Nanobody variants against holo-[acyl-carrier-protein] synthase

The target is holo-[acyl-carrier-protein] synthase: MNIGIDIVENKRLENSNIKFIEKILTKKEIEIMNKKVGRQKLEFLSGRFAAKEAIKKCLDINIDFNEIEILYDLNSKPTTFYKNYKFSISISHEKNYTVAVALLLK

The starting nanobody, numbered sequentially along its chain: QLQLVETGGGLVKPGGSLRLSCVVSGFTISVYDMAWVRQAPGKELEWVSDITYDGSDIYYADSVKGRFTISTDNAKNTLYLQMSSLKPEDTAVYYCARLPSPDSPEPPYWGQGTQVTVSS

In silico complex, binder last:
């Protein structure tokens, strides 16, 4: 059973320019982020960054962040797309930090 | 039915004060993060402030920090925005919003808005 965890200080991603965001997020993920208001844009970006780091730790391979796509299923649950891997993802936010856990289900 | 009803807007001179109220029904305000968002004529929505469901954290846009105060009264199921030292650039329709989880695909629930006009 492979598990990955990552924690991100939200401030680290504050004021990210579009070129940096495009290295982290796919086009579909950017569309979702753009619908968020206020601090939830930063919380979304931080959540995807932490979750993708956690996924990379599960797989122990070098993957560009925007090769991994995390969207929602019909039940509003996170759904990952990277090759044929399946993950269970959980993301939690505090004032200054975001943590994500990825469990490889395979 | 979910309803968010903003009141307290109006015409005020620069340097003046207003208190906006948002009375909600159909949900309990202390269960959700709540926000104020505004839209000036011809501009996009601008987040103003939010407060966490338990009131433990409060956040402000830099443009209003030190002049505006967000608060809740859970007994009245009401969100407030106390605005002071108002400027012409604060002129906008102000909306109350119930925020989803930041990881949810759902949009915020919006009120109908209340107009604030700051003019000499």
């Amino acid at each position: 059973m492979n598990i990955g965890i990552d924690i991100v200080e939200n401030k680290r991603l504050e004021n990210s320019n579009i070129k940096f965001i495009e290295k982290i997020l796919t086009k579909k993920e950017i569309e979702i982020m753009n619908k968020k208001v206020g601090r939830q844009k930063l919380e979304f970006l931080s959540g995807r960054f932490a979750a993708k780091e956690a996924i990379k730790k599960c797989l122990d391979i070098n993957i560009d962040f925007n090769e991994i796509e995390i969207l929602y299923d019909l039940n509003s649950k996170p759904t990952t797309f990277y090759k044929n891997y399946k993950f269970s993802i959980s993301i939690s936010h505090e004032k200054n930090y975001t943590v994500a856990v990825a469990l490889l289900l395979k | 039915q979910l309803q968010l009803v903003e009141t307290g807007g109006g015409l005020v001179k620069p340097g003046g004060s207003l208190r906006l109220s948002c009375v909600v029904s159909g949900f309990t305000i202390s269960v959700y993060d709540m926000a104020w968002v505004r839209q000036a004529p011809g501009k996009e929505l601008e987040w103003v402030s939010d407060i966490t469901y338990d009131g433990s954290d409060i956040y402000y846009a830099d443009s209003v920090k030190g002049r505006f105060t967000i608060s809740t009264d859970n007994a009245k199921n009401t969100l407030y925005l106390q605005m002071s030292s108002l400027k012409p650039e604060d002129t906008a329709v102000y909306y109350c919003a119930r925020l989803p989880s930041p990881d949810s695909p759902e949009p915020p629930y919006w009120g109908q808005g209340t107009q604030v006009t700051v003019s000499s």

All structures and effects described here come from computation, not from experiment.

1. Ile58Thr in CDR2, with Pro100Gly and Ser101Ala in CDR3, makes the modelled interaction much stronger than the start's. Gly100 keeps the backbone hydrogen bond to target Gln40, Ala101 adds one to target Lys36, and position 58 has no lasting contact either way. Binder Leu99 gains target Val37, while the backbone of binder Asp103 trades target Tyr72 for Arg48. Glycine may let the loop settle better, though no edit is isolated. This mutant becomes the incumbent.

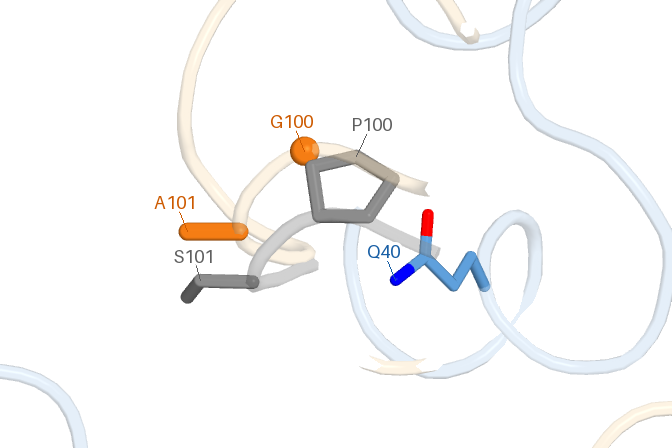
Ser101Ala and Pro100Gly near target Gln40, with old side chains gray, new ones orange and target residues blue. In every panel, a dashed line is a polar contact in that particular model; the description keeps to bonds found in a majority of the models.

2. Leu99Asn with Gly100Ser, both in CDR3, is computed to be very unfavorable. Asn99 still touches target Gln40 but loses Val37, and binder Asp50 gives up its salt bridge to target Arg39. New hydrogen bonds, including one from Ser100 to target Lys36, apparently cannot make up for the lost hydrophobic contact and charge pairing.

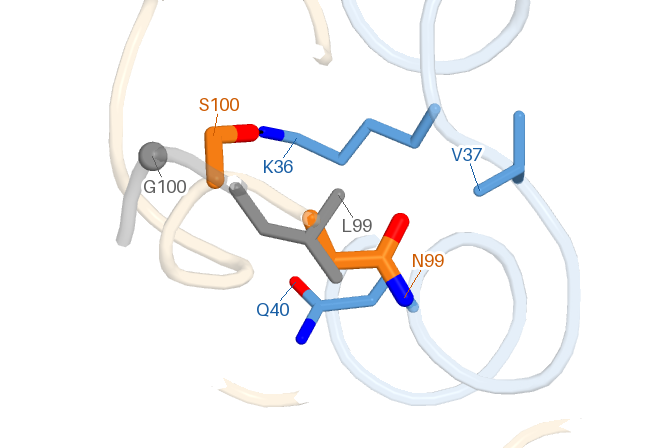
Leu99Asn and Gly100Ser with target Lys36, Val37 and Gln40.

3. With Leu99Ser alone, the modelled interaction gets much weaker. The incumbent's leucine rests against target Val37 and Gln40, whereas the mutant cannot be placed reliably on the target. A small polar side chain probably leaves that patch unfilled.

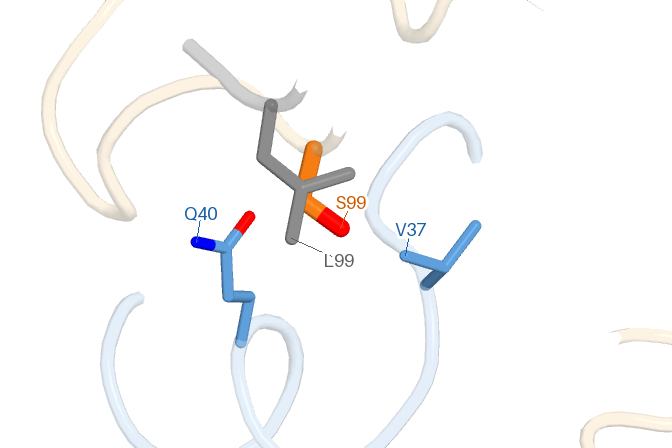
Leu99Ser with target Val37 and Gln40.

4. Pairing Tyr53Lys in CDR2 with Gly100Pro is computed to be unfavorable. Neither residue at 53 holds a target contact. Proline keeps the bond to target Gln40, but the backbone bonds from binder Ala101 to target Lys36 and from binder Asp103 to target Arg48 vanish. Both arrived in mutant 1, which suggests that they depend on a flexible position 100.

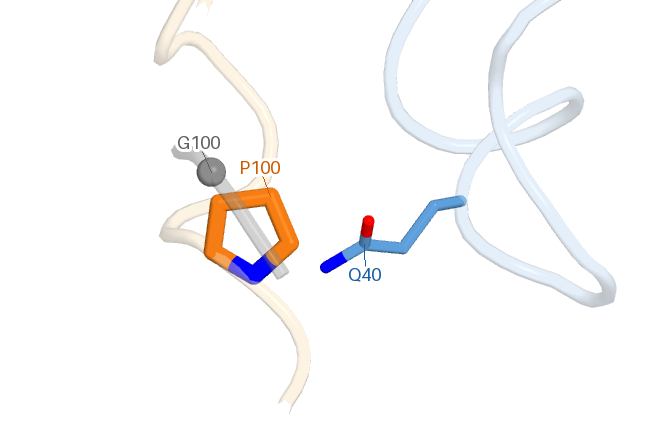
Gly100Pro beside target Gln40.

5. Asp57Phe in CDR2, plus Leu99Ile and Ser104Phe in CDR3, weakens the modelled interaction. Phe57 lies against target Glu94 and Lys95, where aspartate only grazes the lysine. Ile99 retains leucine's partners, and Phe104 adds target Ser76 to serine's contacts with Lys36 and Tyr72. With packing gained and none lost, the contacts do not explain the decline.

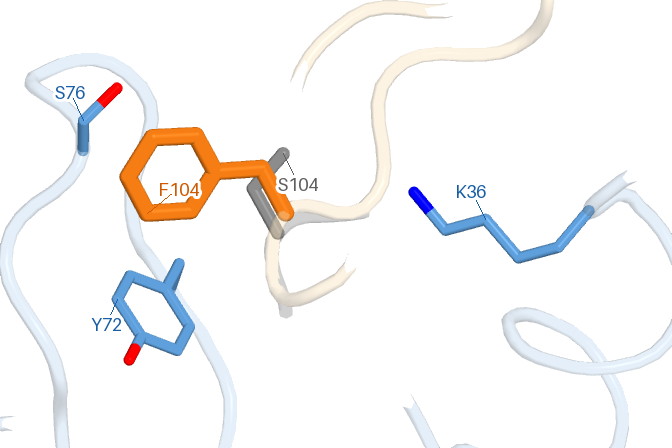
Ser104Phe with target Lys36, Tyr72 and Ser76.

6. Asp57Arg with Ser104Asp is computed to be about neutral, so the incumbent stays. Arg57 forms a salt bridge with target Glu43 and lies along Glu94 and Lys95. Asp104 preserves serine's contacts, while binder Pro102 loses its backbone bond to target Lys36. The gains and the loss may cancel.

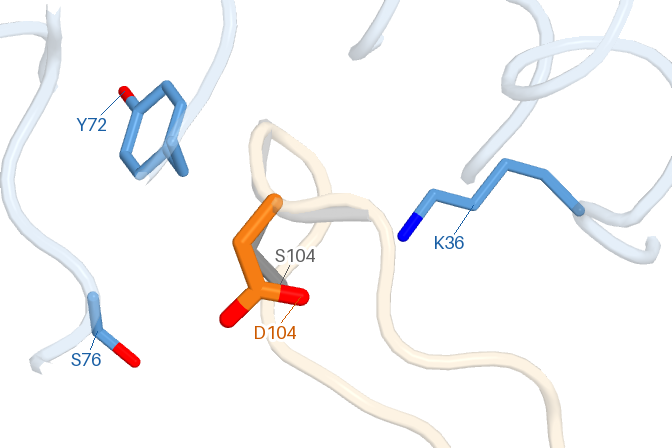
Ser104Asp with target Lys36, Tyr72 and Ser76.

7. Ile51Arg in CDR2 and Ala101Ser in CDR3 strengthen the modelled interaction, and both are carried forward. Position 51 makes no persistent target contact before or after, and Ser101 keeps alanine's backbone bond to target Lys36. What appears is a salt bridge from binder Asp57 to target Lys95. The benefit may therefore be indirect, and neither edit can claim it alone.

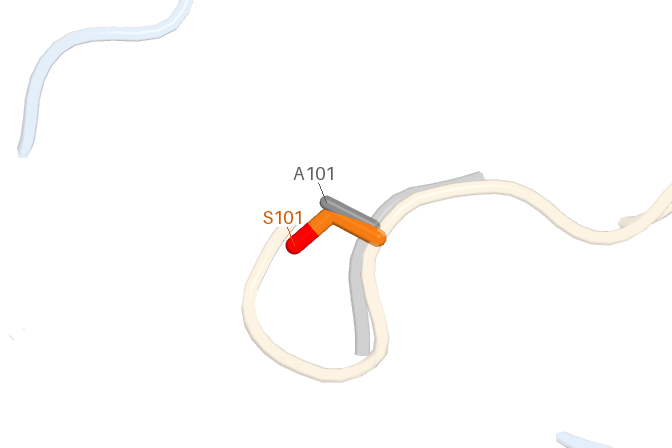
Ala101Ser, with no target residue near enough to draw.

8. The combination of Tyr59Asn in CDR2 with Pro102Asn and Ser104Lys in CDR3 is computed to be strongly unfavorable. No dependable binding arrangement emerges. In the incumbent, Tyr59 leans on target Arg39 and Lys95, and Pro102 on target Gln40, Glu43 and His93. Removing both rings may cost that packing, and Lys104 could be repelled by target Lys36.

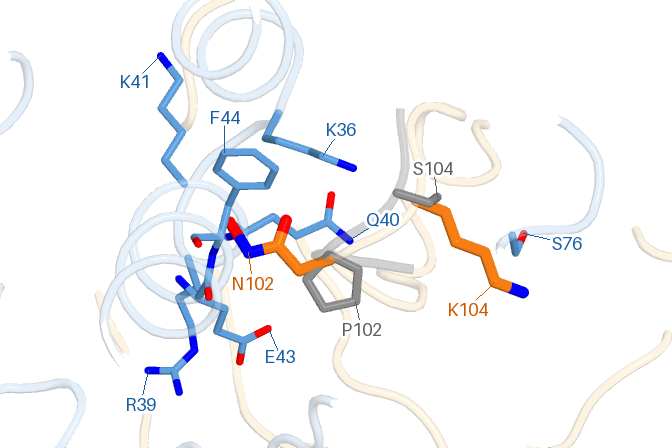
Pro102Asn and Ser104Lys amid target residues including Lys36, Gln40 and Glu43.

9. After Asp57Trp, Asp103Thr and Pro105Phe, the modelled interaction is far weaker, and the binder's placement is uncertain. The edits remove the acid that pairs with target Lys95, the CDR3 aspartate that hydrogen-bonds to target His93, and the proline that sits against target Ile32 and Tyr72. Lost polar contacts or added bulk could be responsible.

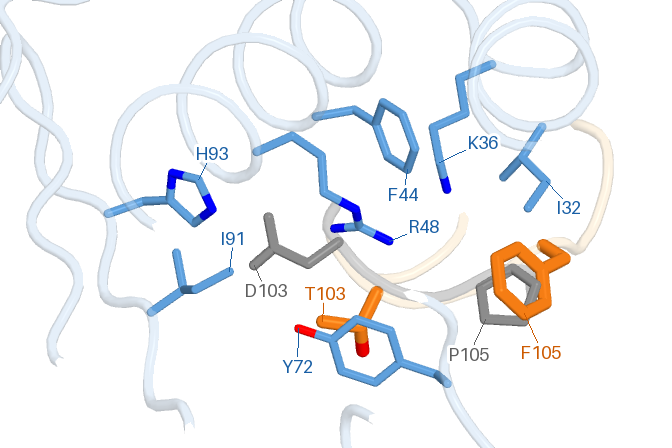
Asp103Thr and Pro105Phe with target residues including Ile32, Arg48, Tyr72 and His93.

10. Asp103Thr, Ser104Thr and Pro108Ile, all in CDR3, are computed to be very unfavorable together. Thr103 keeps the backbone bond to target Arg48 and the packing on Ile91 and His93, but loses the hydrogen bond to that histidine. Thr104 adds target Ser76. Ile108 settles on target Val37 as binder framework Trp110 leaves it. The missing carboxylate and the displaced tryptophan are both plausible causes.

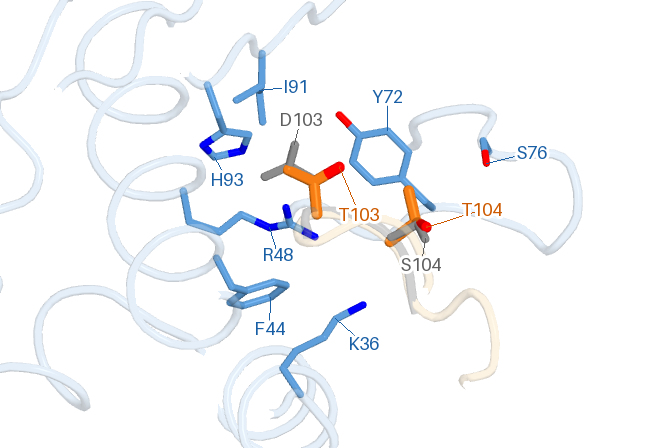
Asp103Thr and Ser104Thr with target residues including Arg48, Tyr72, Ser76 and His93.

11. Tyr59Gln leaves the modelled interaction essentially unchanged and is not kept. Glutamine still meets target Arg39 but no longer Lys95. Binder Asp57 gains a salt bridge to target Arg39, perhaps offsetting the packing that binder Asp50 and Leu99 lose. The aromatic ring at 59 thus seems dispensable.

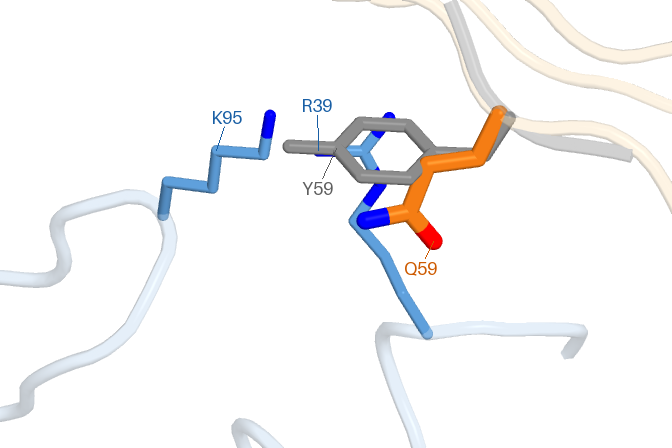
Tyr59Gln with target Arg39 and Lys95.

12. Ser104Gly is computed to be favorable and gives the new incumbent. The backbone bond to target Lys36 survives, serine's packing on target Tyr72 goes, and binder Pro107 comes to rest on target Lys35. The gain comes even though binder Asp57 loses its bridge to target Lys95 and binder Pro105 leaves target Ile32. Glycine probably permits a loop shape that matters more than those contacts.

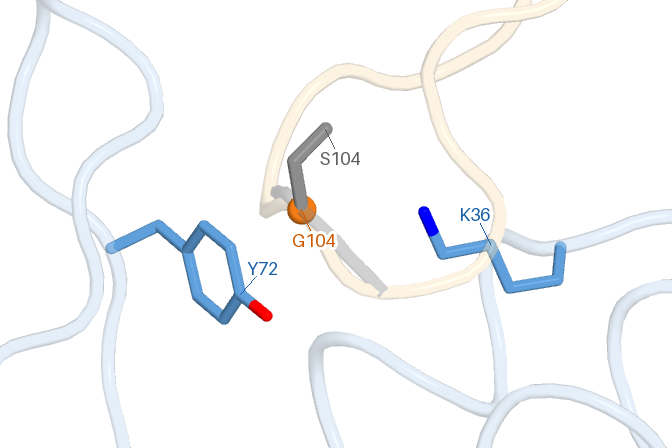
Ser104Gly with target Lys36 and Tyr72.

13. Tyr59Glu plus Pro102Arg makes little difference to the modelled interaction, and the incumbent holds. Glu59 stays on target Arg39 and forms a salt bridge with Lys95, while Arg102 retains proline's partners. Binder Asp57 also bridges to target Arg39 and Lys95, but binder Pro108 leaves target Val37. The added charge pairs may barely repay the cost of shedding water.

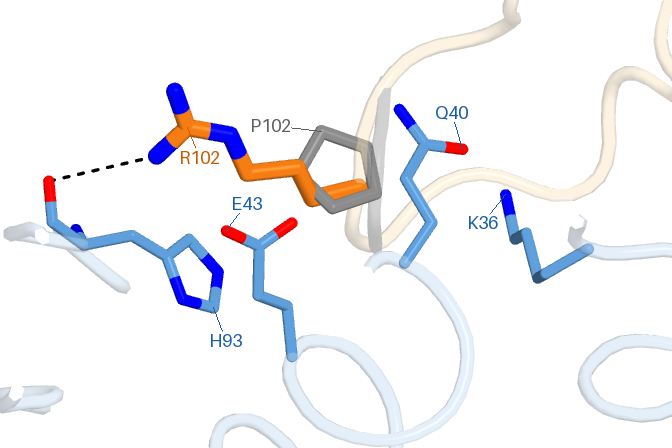
Pro102Arg with target Lys36, Gln40, Glu43 and His93.

14. Asp50Ala and Thr52Val in CDR2, with Leu99Ile, are computed to be highly unfavorable, and no trustworthy complex results. Alanine cannot reproduce the salt bridge from Asp50 to target Arg39, a residue that Thr52 only brushes. That loss is a natural suspect, but Leu99Ile also features in unfavorable mutant 5 and may contribute.

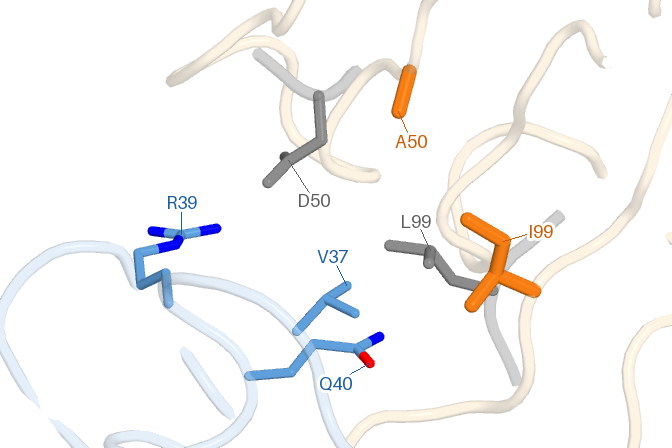
Leu99Ile and Asp50Ala with target Val37, Arg39 and Gln40.

15. With Leu99Asp and Gly104Tyr, the modelled interaction gets much weaker. Asp99 hydrogen-bonds to target Gln40 but abandons Val37, a poor partner for a charged group. Tyr104 keeps the backbone bond to target Lys36 and adds packing on Tyr72. The binder shifts, separating its framework Trp47 from target Gly38 and its Tyr59 from target Lys95, so the new contacts seem to come at the expense of the wider fit.

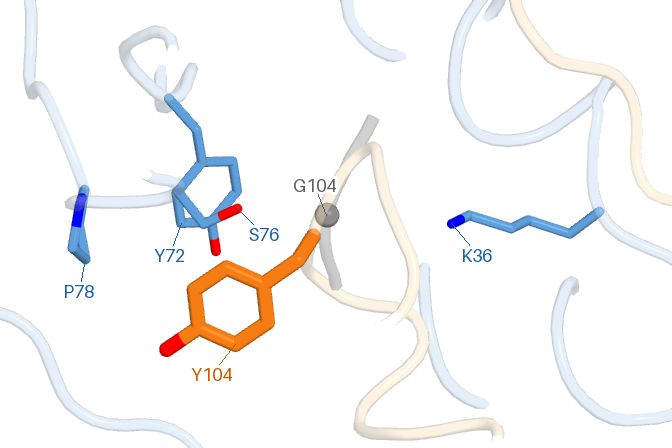
Gly104Tyr with target Lys36, Tyr72, Ser76 and Pro78.

16. Leu99Trp on its own is computed to be strongly unfavorable. Tryptophan keeps target Val37 and Gln40 and also reaches Arg39. However, binder Pro107 comes off target Lys35, and binder Pro108 and Trp110 come off target Val37. The large ring probably pushes the end of CDR3 away, suggesting that size matters here as well as hydrophobicity.

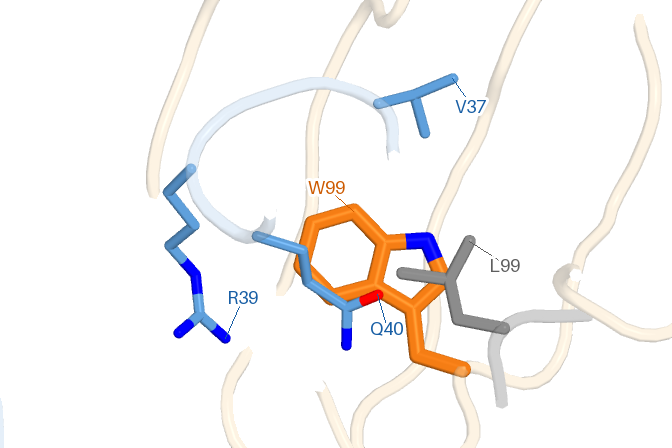
Leu99Trp with target Val37, Arg39 and Gln40.

17. Gly100Leu together with Pro107Leu greatly weakens the modelled interaction. The edited positions keep their respective contacts with target Gln40 and Lys35. The losses lie elsewhere, in the packing of binder Asp50 on target Arg39 and of binder Trp110 on target Val37. Replacing a glycine and a proline may reshape the loop enough to disturb its neighbors.

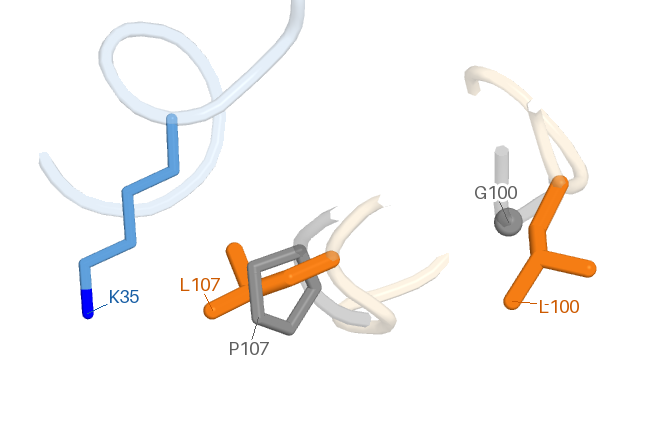
Gly100Leu and Pro107Leu with target Lys35.

18. Gly100Val, Asp103Tyr and Pro105Trp are computed to be very unfavorable, with no reliable docked structure. The incumbent's Asp103 nestles among target Tyr72, Ile91 and His93, and its Pro105 also touches that tyrosine. Large aromatics may not fit there, and valine would restrict the backbone at 100, but these effects cannot be separated.

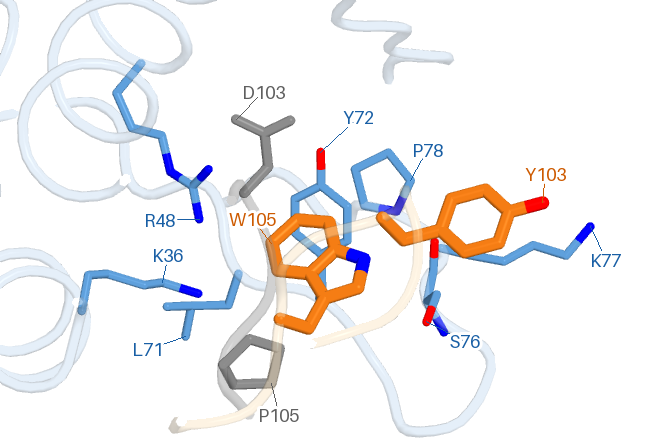
Asp103Tyr and Pro105Trp laid onto the incumbent's pose, with target residues including Arg48, Tyr72 and Ser76.

The best design overall is mutant 12, whose predicted interaction is far stronger than the start's. It carries Ile51Arg, Ile58Thr, Pro100Gly and Ser104Gly, with position 101 back at serine, and its interface is modelled with confidence.

Its sequence is: QLQLVETGGGLVKPGGSLRLSCVVSGFTISVYDMAWVRQAPGKELEWVSDRTYDGSDTYYADSVKGRFTISTDNAKNTLYLQMSSLKPEDTAVYYCARLGSPDGPEPPYWGQGTQVTVSS

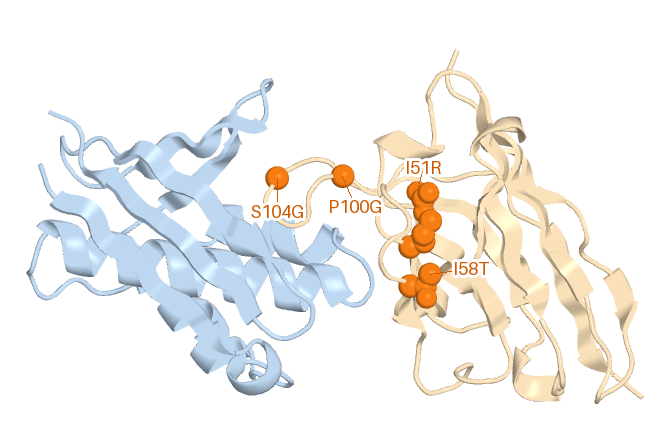
The whole final complex, with the target pale blue, the binder pale orange and side chains that differ from the start as orange spheres.

For this target, the predictions favor a CDR3 that hydrogen-bonds through its backbone: position 100 to target Gln40, 101 and 104 to target Lys36, and 103 to target Arg48. Glycine is preferred at 104, as a single edit shows, and apparently at 100, where the evidence comes from combined edits. Position 99 does best with leucine, a medium-sized hydrophobic side chain against target Val37 and Gln40. Aspartate at 103 supplies a hydrogen bond to target His93, and every mutant replacing it fares far worse, though always alongside other edits.

Around that core, the favored design pairs its Asp50 with target Arg39 and rests its framework Trp47 and Trp110 on target Gly38 and Val37. Its prolines at 102, 105, 107 and 108 add compact packing. Position 59 tolerates glutamine, and extra salt bridges from 57 or 59 bring no consistent predicted gain.

The predictions argue against small polar, charged or oversized residues at 99, against combinations that add bulk at 100 or 103 to 105, and against edits that win a local contact while pulling the binder's framework tryptophans off the target.